# Side-chain changes at the interface of a minibinder and a phosphoesterase

The starting design was a 74-residue minibinder modeled against a phosphoesterase from the Terrabacteria group.

Target sequence: MRILILSDTHSSNVEMDLSSFDYVFHCGDRGVFKKLDNIYYVRGNCDFRGPKEIEMEINNKKFYITHGDMYGVKQDYNRLFYRAKELNADVVLFGHTHRCAHFEIEDILFINPGAYEDTFYVIIDNDSLEYYMGERCYKKFEFKW

Starting binder: QELSRAERFFEEAKRDFEEVKRSFKELNGKGVSLSEAQRLVEMFEFANVRVRFKRDKKDGRKFKVVMEFLEPPQ

This is the structural model for those sequences.
């Protein structure tokens, strides 16, 4: 199981083979322009199209994807956390801050891949959760399914 | 070859890695609001640290910080 997580691409081109992933999640602001069945994106504050939020169950894990702008994630995590609790989410993917993040509140995992325009992204590769800048993996964690 | 802002910040943070480890001791186990949690998460943006916030049973508006410092990937 390989999942790509990216956000805040803006005018940059995504230079990865997107078809090689089981899922591609884009957390907003100039989503992926390719027509592939494995790409799921949310509308950011710079976008005009797409859903604001996505919920998806993968291997009995509930993923919640949002840009985060409507939950004030630049200020604190209060509103995002309570929204995630309301949705009974296991994993929250968000963007907007252009800051990479990896943390848990209670038993909910929060992931911000950073901005792809700065070459940041995240890959879940089976039980491995990997944070990249370009080709460099700079953070690595166990991902429990 | 010109480094991006993020690349320069990352390289500088690596040089201060041991200082970040020492700060870990002060922050681990501390009760924080989710506003303070956001700033703490940003402090360790490029550090290989598992950061968890567990609701404080005595004050439900506070969260106990539980951190585990991991070896960075090669």
């Amino acid at each position: 199981m390989r999942i790509l997580i990216l956000s805040d691409t803006h005018s940059s081109n995504v230079e990865m083979d997107l078809s090689s992933f089981d899922y591609v999640f884009h957390c907003g602001d100039r989503g992926v322009f390719k027509k592939l069945d494995n790409i799921y994106y949310v509308r950011g504050n710079c976008d005009f199209r797409g859903p604001k939020e996505i919920e998806m169950e993968i291997n009995n894990k509930k993923f919640y994807i949002t840009h985060g702008d409507m939950y004030g994630v630049k200020q604190d995590y209060n509103r995002l956390f309570y929204r995630a609790k309301e949705l009974n989410a296991d994993v929250v993917l968000f963007g907007h801050t252009h800051r990479c993040a990896h943390f848990e509140i209670e038993d909910i995992l929060f992931i911000n891949p950073g901005a792809y325009e700065d070459t940041f992204y995240v890959i879940i590769d089976n039980d491995s959760l990997e944070y990249y800048m370009g080709e460099r993996c700079y953070k690595k964690f166990e991902f429990k399914w | 070859q010109e480094l991006s802002r993020a690349e320069r910040f990352f390289e500088e943070a690596k040089r201060d890695f041991e200082e970040v480890k020492r700060s870990f001791k002060e922050l681990n186990g501390k009760g924080v609001s989710l506003s303070e949690a956001q700033r703490l998460v940003e402090m360790f943006e490029f550090a290989n640290v598992r950061v968890r916030f567990k609701r404080d049973k005595k004050d439900g508006r506070k969260f106990k910080v539980v951190m585990e410092f991991l070896e960075p990937p090669q």

The binder's first helix lay against target F120, M133, R136 and Y138. Its second helix ran across target Y77, F103 and I105, leading into a loop beside target R99 and C100. Its second strand paired with the target backbone at E104 and E106, and its tail rested along target C137 to K140.

All structures and binding effects described here were computed, and none has been tested by experiment. Mutations always refer to the binder, and each variant was built from and compared with the current lead.

## 1. E42->I/F63->M

Binder E42 formed a salt bridge and a backbone hydrogen bond with target R99, while F63 lay against target F81 and I105. Predicted binding was unchanged, and the starting design remained the lead. I42 only grazed the arginine and M63 kept just the I105 contact, suggesting that neither the salt bridge nor the ring was essential.

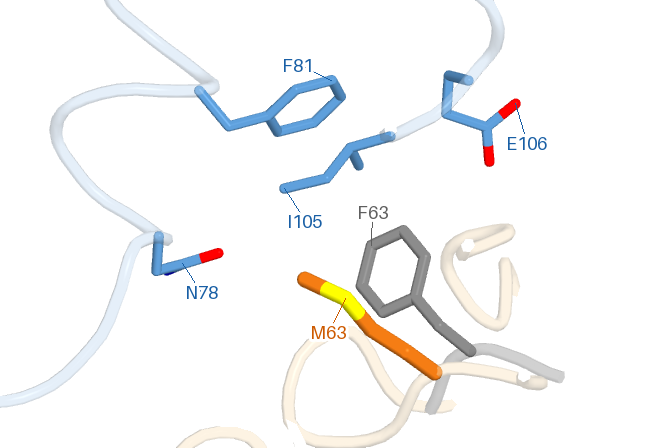
F63->M near target N78, F81, I105 and E106, with the old side chain gray, the new one orange and target residues blue. Dashes in these pictures mark polar contacts in a single prediction; the text goes by what most predictions agree on, which may be fewer bonds.

## 2. F10->M/E42->D

Binder F10 nestled among target M133, R136 and Y138, and E42 paired with target R99. The variant was computed to be neutral and was set aside. The shorter D42 retained the salt bridge. M10 had no lasting contact, although neighboring F9 reached target F120 and may have compensated.

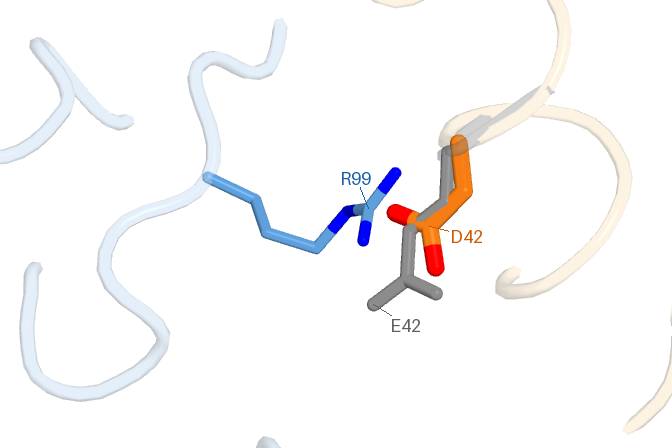
E42->D beside target R99.

## 3. E11->R/R55->G

Binder E11 made a salt bridge with target R136, and R55 met target E106 through both side-chain packing and a backbone hydrogen bond. The pair was expected neither to help nor to hurt. R11 lost its partner, while G55 kept the hydrogen bond, which needs no side chain.

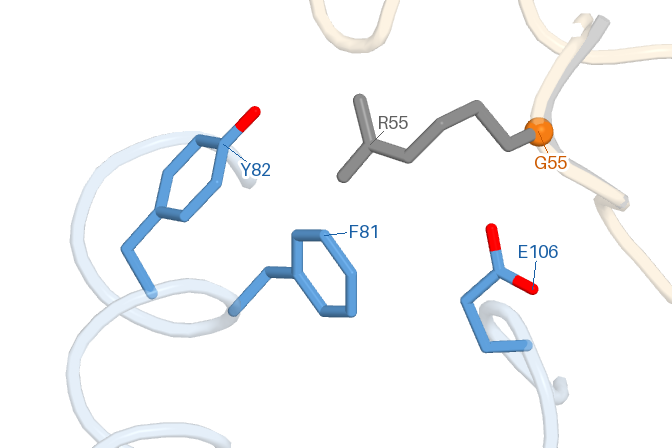
R55->G with target F81, Y82 and E106.

## 4. V49->E/L70->V

Binder L70 rested on target F141, which V49 only brushed. In silico, the variant matched the lead without displacing it. The smaller V70 still reached the ring, and E49 stayed at the margin near target H102 and F141.

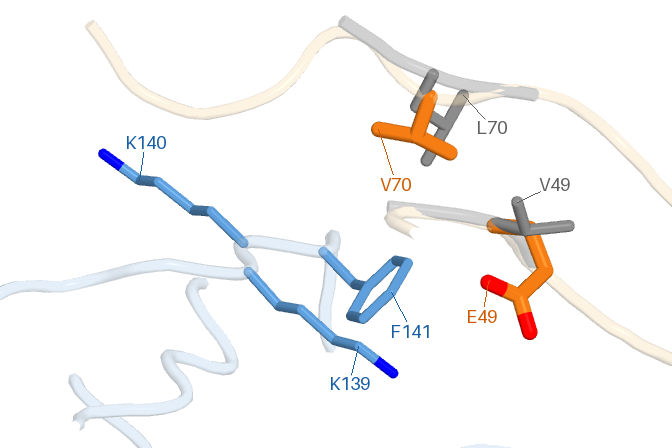
L70->V and V49->E near target K139, K140 and F141.

## 5. Q38->A/P73->V

Binder Q38 hydrogen-bonded to the backbone of target K74 and touched D76 and Y77, while P73 lay along target C137 to K140. Predicted binding again held level. V73 reproduced the proline's contacts. A38 kept only Y77, but binder R39 found the backbone of target Q75, perhaps replacing the lost bond.

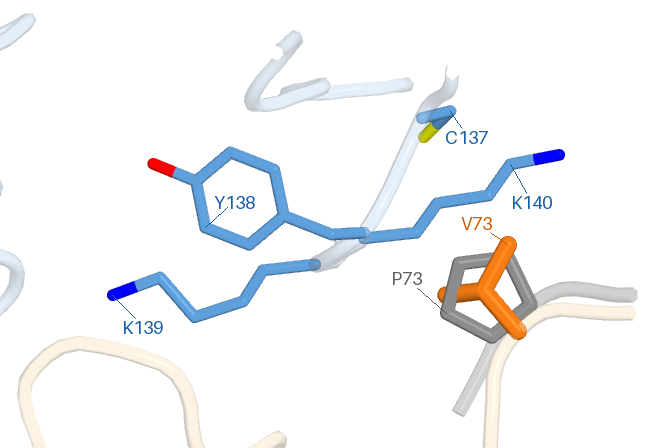
P73->V along target C137, Y138, K139 and K140.

## 6. R55->N/F63->Q

Binder R55 engaged target E106, and F63 covered target F81 and I105. These mutations were predicted to destabilize the complex and were dropped. Both new residues made only glancing contact, the backbone bond at 55 disappeared, and binder L34 left target Y77 and F81. A polar amide probably suited this hydrophobic patch poorly, although its effect was not separated from the lost bond.

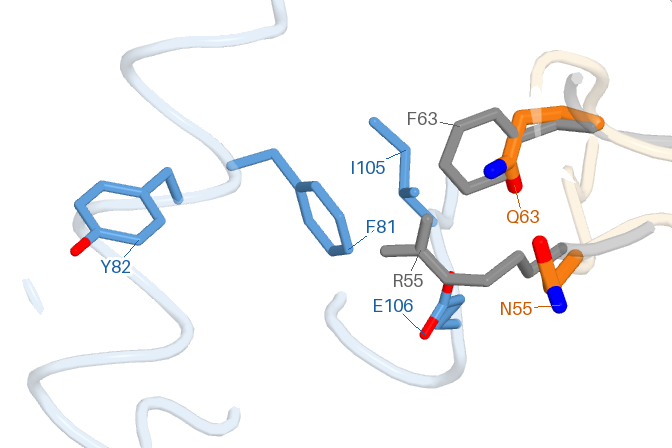
R55->N and F63->Q with target F81, Y82, I105 and E106.

## 7. F10->A/V41->G

Binder F10 contacted target M133, R136 and Y138, while V41, in the second helix, fitted against target Y77, A101 and F103. Predicted binding was sharply reduced, so the lead stood. Neither replacement maintained contact. Since variant 2 had tolerated losing the F10 contacts, position 41 was the likelier cause: glycine strips away a hydrophobic side chain and also tends to weaken helices.

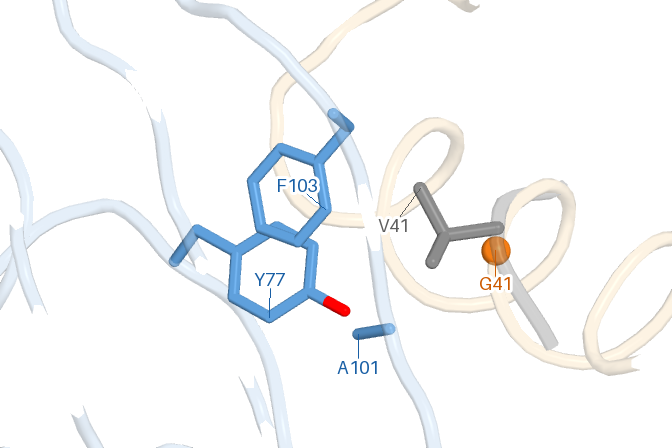
V41->G facing target Y77, A101 and F103.

## 8. A37->I/L40->V

Both positions lay in the binder's second helix, where A37 skimmed target Y77 and L40 had no regular target contact. The variant outperformed the starting design in silico and became the current lead. I37 reached target I105, while V40 stayed off the interface. Binder L34 traded target Y77 and I105 for Y82, and Q38 moved its hydrogen bond from the backbone of target K74 to that of D76. The larger isoleucine plausibly filled hydrophobic space that alanine had left open, though it was not tested alone.

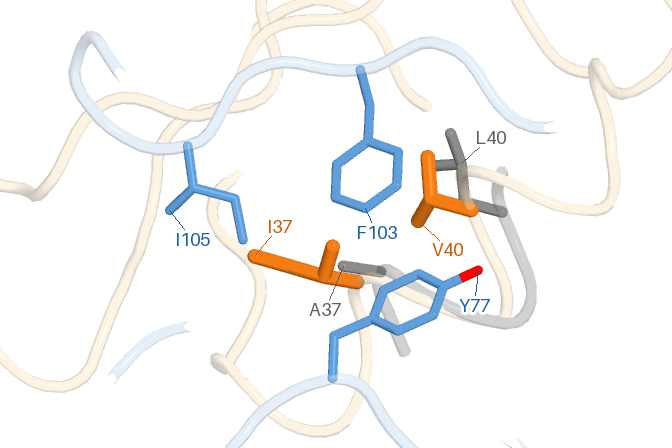
A37->I and L40->V near target Y77, F103 and I105.

## 9. A6->M/E45->N

In the new lead, binder A6 touched target M133. Loop residue E45 formed a salt bridge with target R99 and hydrogen bonds with C100 and K139. The computed effect was negligible, and the mutations were not kept. M6 extended to target T119. N45 gave up R99 but preserved the C100 and K139 bonds, which may matter more than the charge.

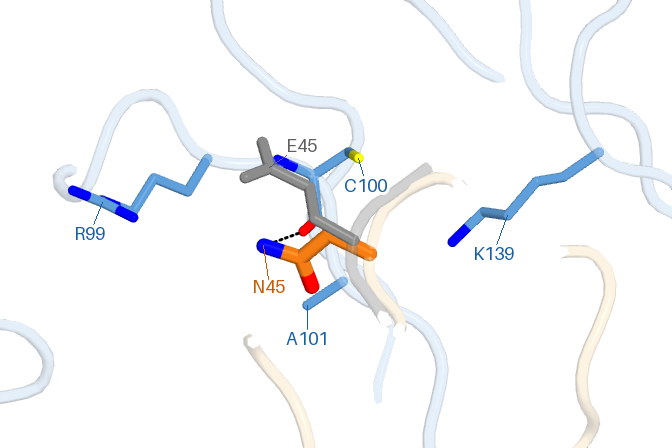
E45->N among target R99, C100, A101 and K139.

## 10. F10->D/K54->F

Binder F10 sat against target M133, R136 and Y138, whereas K54 scarcely reached target E106. Predicted binding did not change. D10 exchanged aromatic packing for a salt bridge to R136, apparently an even trade, and F54 remained peripheral beside target D107.

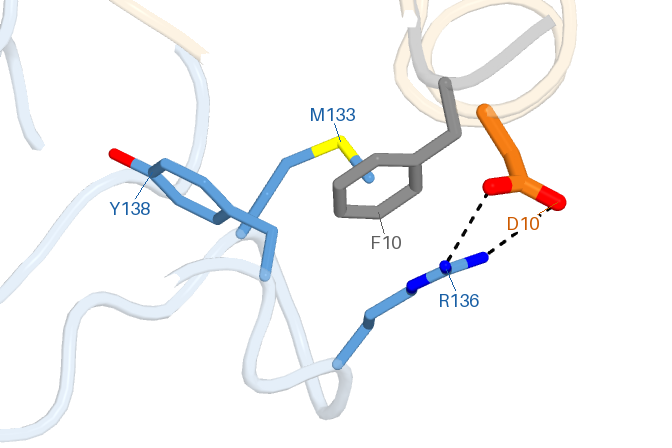
F10->D with target M133, R136 and Y138.

## 11. F10->M/Q38->K

F10 was replaced again, now with Q38, which hydrogen-bonded to the backbone of target V73 and D76. This variant performed on a par with the lead in silico. M10 retained target M133 and Y138, while K38 stretched along target V73 to Y77 and bonded to the K74 backbone. Its wider contact brought no evident gain for the pair.

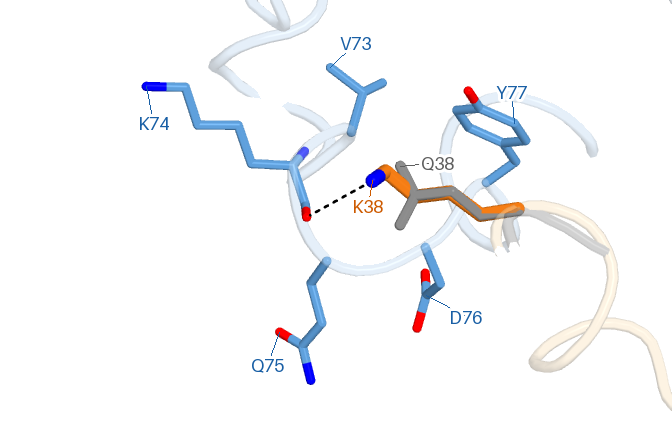
Q38->K along target V73, K74, Q75, D76 and Y77.

## 12. R52->G/F63->Y

Binder R52 leaned on target E104, and F63 on target I105. The combination was computed to be neutral. G52 nearly lost contact, while binder K54 gained a salt bridge to target D107. Y63 still met I105, consistent with this site accepting side chains with ample nonpolar surface.

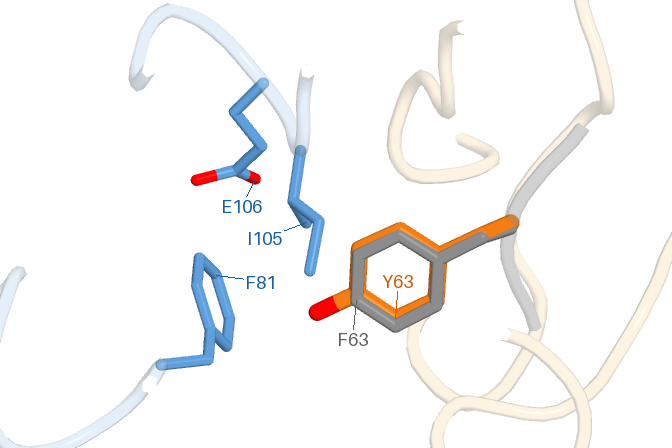
F63->Y near target F81, I105 and E106.

## 13. F9->M/R55->M

Binder F9 touched target M133, and R55 bordered target E106. No change in binding was predicted. M9 had no persistent contact. M55, like glycine earlier, preserved the backbone bond to E106, again implying that the arginine side chain was dispensable.

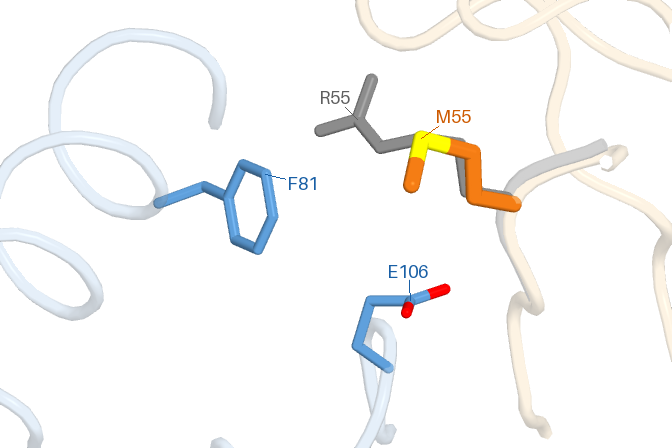
R55->M with target F81 and E106.

## 14. E45->P/F53->Q

Binder E45 engaged target R99, C100 and K139. F53 lay over target F103 and I105 while its backbone paired with target E104 and E106. The variant was computed to be strongly unfavorable and was discarded. The binder shifted, P45 kept only the K139 bond, Q53 lost all stable contact, and I37 separated from target I105. Proline cannot donate a hydrogen bond and glutamine is a poor match for a hydrophobic surface, so either could have contributed.

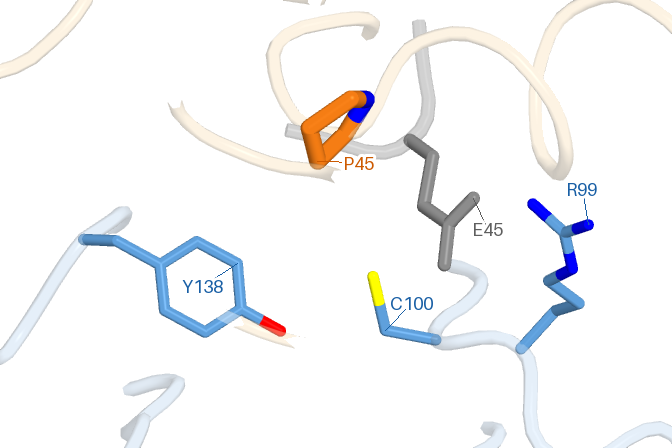
E45->P near target R99, C100 and Y138.

## 15. V51->M/R52->K

In the binder's second strand, V51 paired with the backbone of target E104 and R52 lay against the same residue. Predicted binding stayed where it was. Both interactions survived, as might be expected from a backbone-mediated bond and a conservative exchange of basic residues.

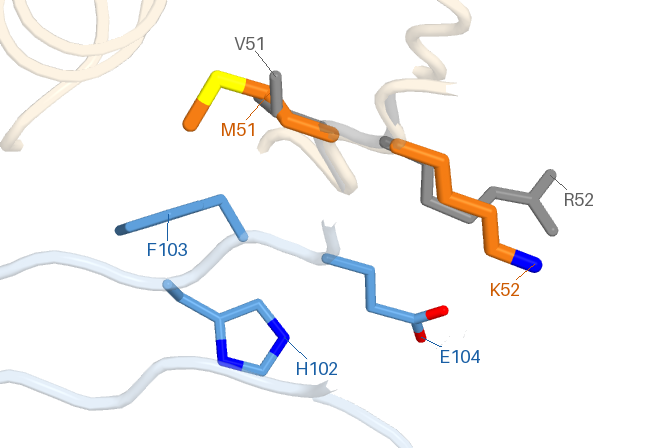
V51->M and R52->K beside target H102, F103 and E104.

## 16. N48->Y/F53->V

Binder N48 hydrogen-bonded to the backbone of target K140, and F53 covered target F103 and I105. The variant underperformed in silico and was not adopted. Y48 lost the hydrogen bond, and binder P73 also left K140. V53 maintained strand pairing and the I105 contact but fell short of F103. Backbone pairing therefore seemed insufficient, although the cost could not be divided between the mutations.

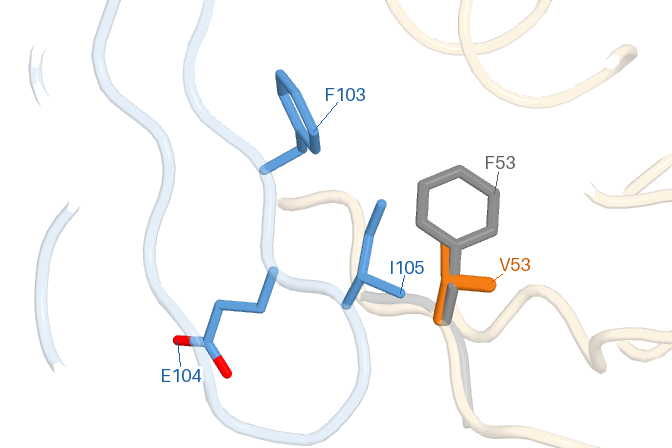
F53->V with target F103, E104 and I105.

## 17. A6->E/A13->I

In the binder's first helix, A6 touched target M133 and A13 had no sustained target contact. The pair was predicted to stabilize the complex, and this variant became the current lead. E6 kept M133 and added a salt bridge to target R136, while I13 just reached target Y138. Binder R5 also engaged target D118, T119 and M133. Charge complementarity may have seated the helix better, but the contribution of I13 was not isolated.

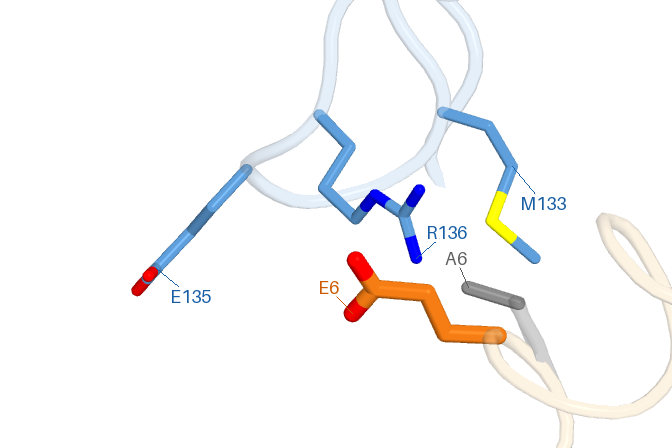
A6->E near target M133, E135 and R136.

## 18. F9->S/E45->D

Binder F9 now lay among target F120, M133 and Y138, while E45 still engaged target R99, C100 and K139. These mutations were expected to hurt binding and were rejected. S9 retained only M133, and binder R5 lost its hydrogen bonds to target D118 and T119. D45 kept the salt bridge but, unlike N45 earlier, lost C100. A loosened first helix, the missing C100 bond, or both could explain the result.

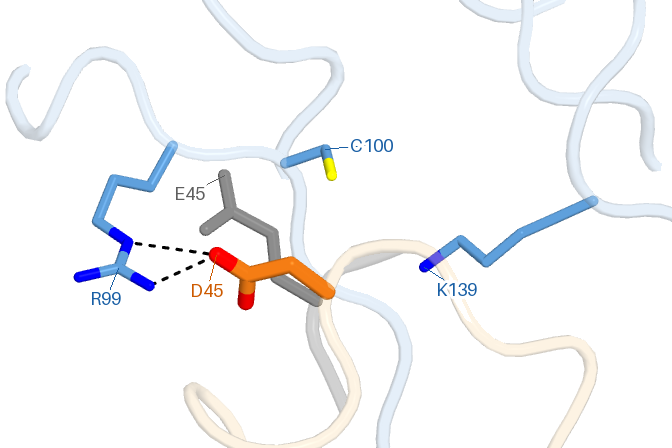
E45->D with target R99, C100 and K139.

## 19. Q38->K/E42->D

Binder Q38 bonded to the backbone of target V73 and D76, and E42 paired with target R99. Predicted binding was essentially unchanged, leaving the lead in place. K38 spread along target V73 to Y77 without those bonds, and D42 kept the salt bridge, in keeping with the earlier tolerance at both positions.

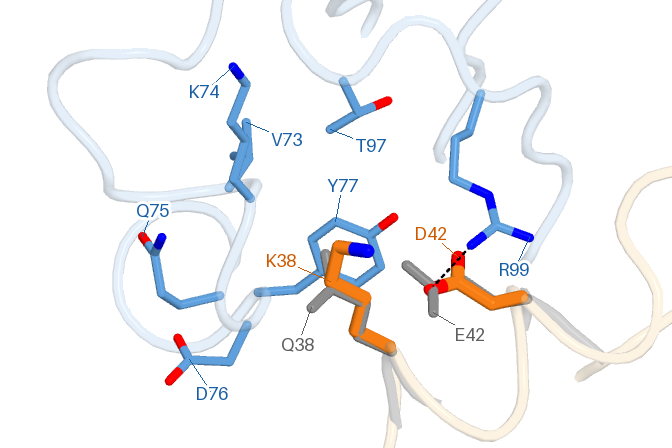
Q38->K and E42->D with target V73 to Y77, T97 and R99.

## The resulting design and what the target favors

The best design was variant 17, carrying A6->E/A13->I/A37->I/L40->V. Its interface was modeled with confidence, and its predicted binding was greatly improved over the start.

Final binder: QELSREERFFEEIKRDFEEVKRSFKELNGKGVSLSEIQRVVEMFEFANVRVRFKRDKKDGRKFKVVMEFLEPPQ

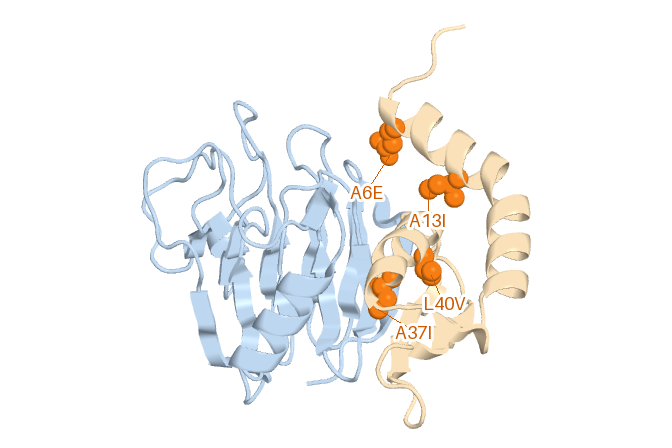
The final complex, with the target pale blue, the binder pale orange and side chains differing from the start as orange spheres.

Because mutations came in pairs, the preferences of individual positions remain inferences. The predictions favored hydrophobic coverage of target Y77, A101, F103 and I105, supplied by binder I37, V41 and F53, with phenylalanine, tyrosine or methionine at 63. They also favored intact backbone pairing between binder 51 to 55 and target E104 and E106, and loop hydrogen bonds from binder 45 and 48 to target C100, K139 and K140. On the first helix, the favored arrangement placed an acidic residue at 6 against target R136, with R5 beside target D118 and T119 and F9 against target F120, M133 and Y138.

Binder positions 10, 38, 42 and 52 accepted varied side chains, and several individual salt bridges appeared expendable. The changes to avoid, according to the predictions, were those that shrank or made polar the hydrophobic residues at binder 9, 41, 53 and 63, or broke the hydrogen bonds to the target backbone at C100, E106 and K140.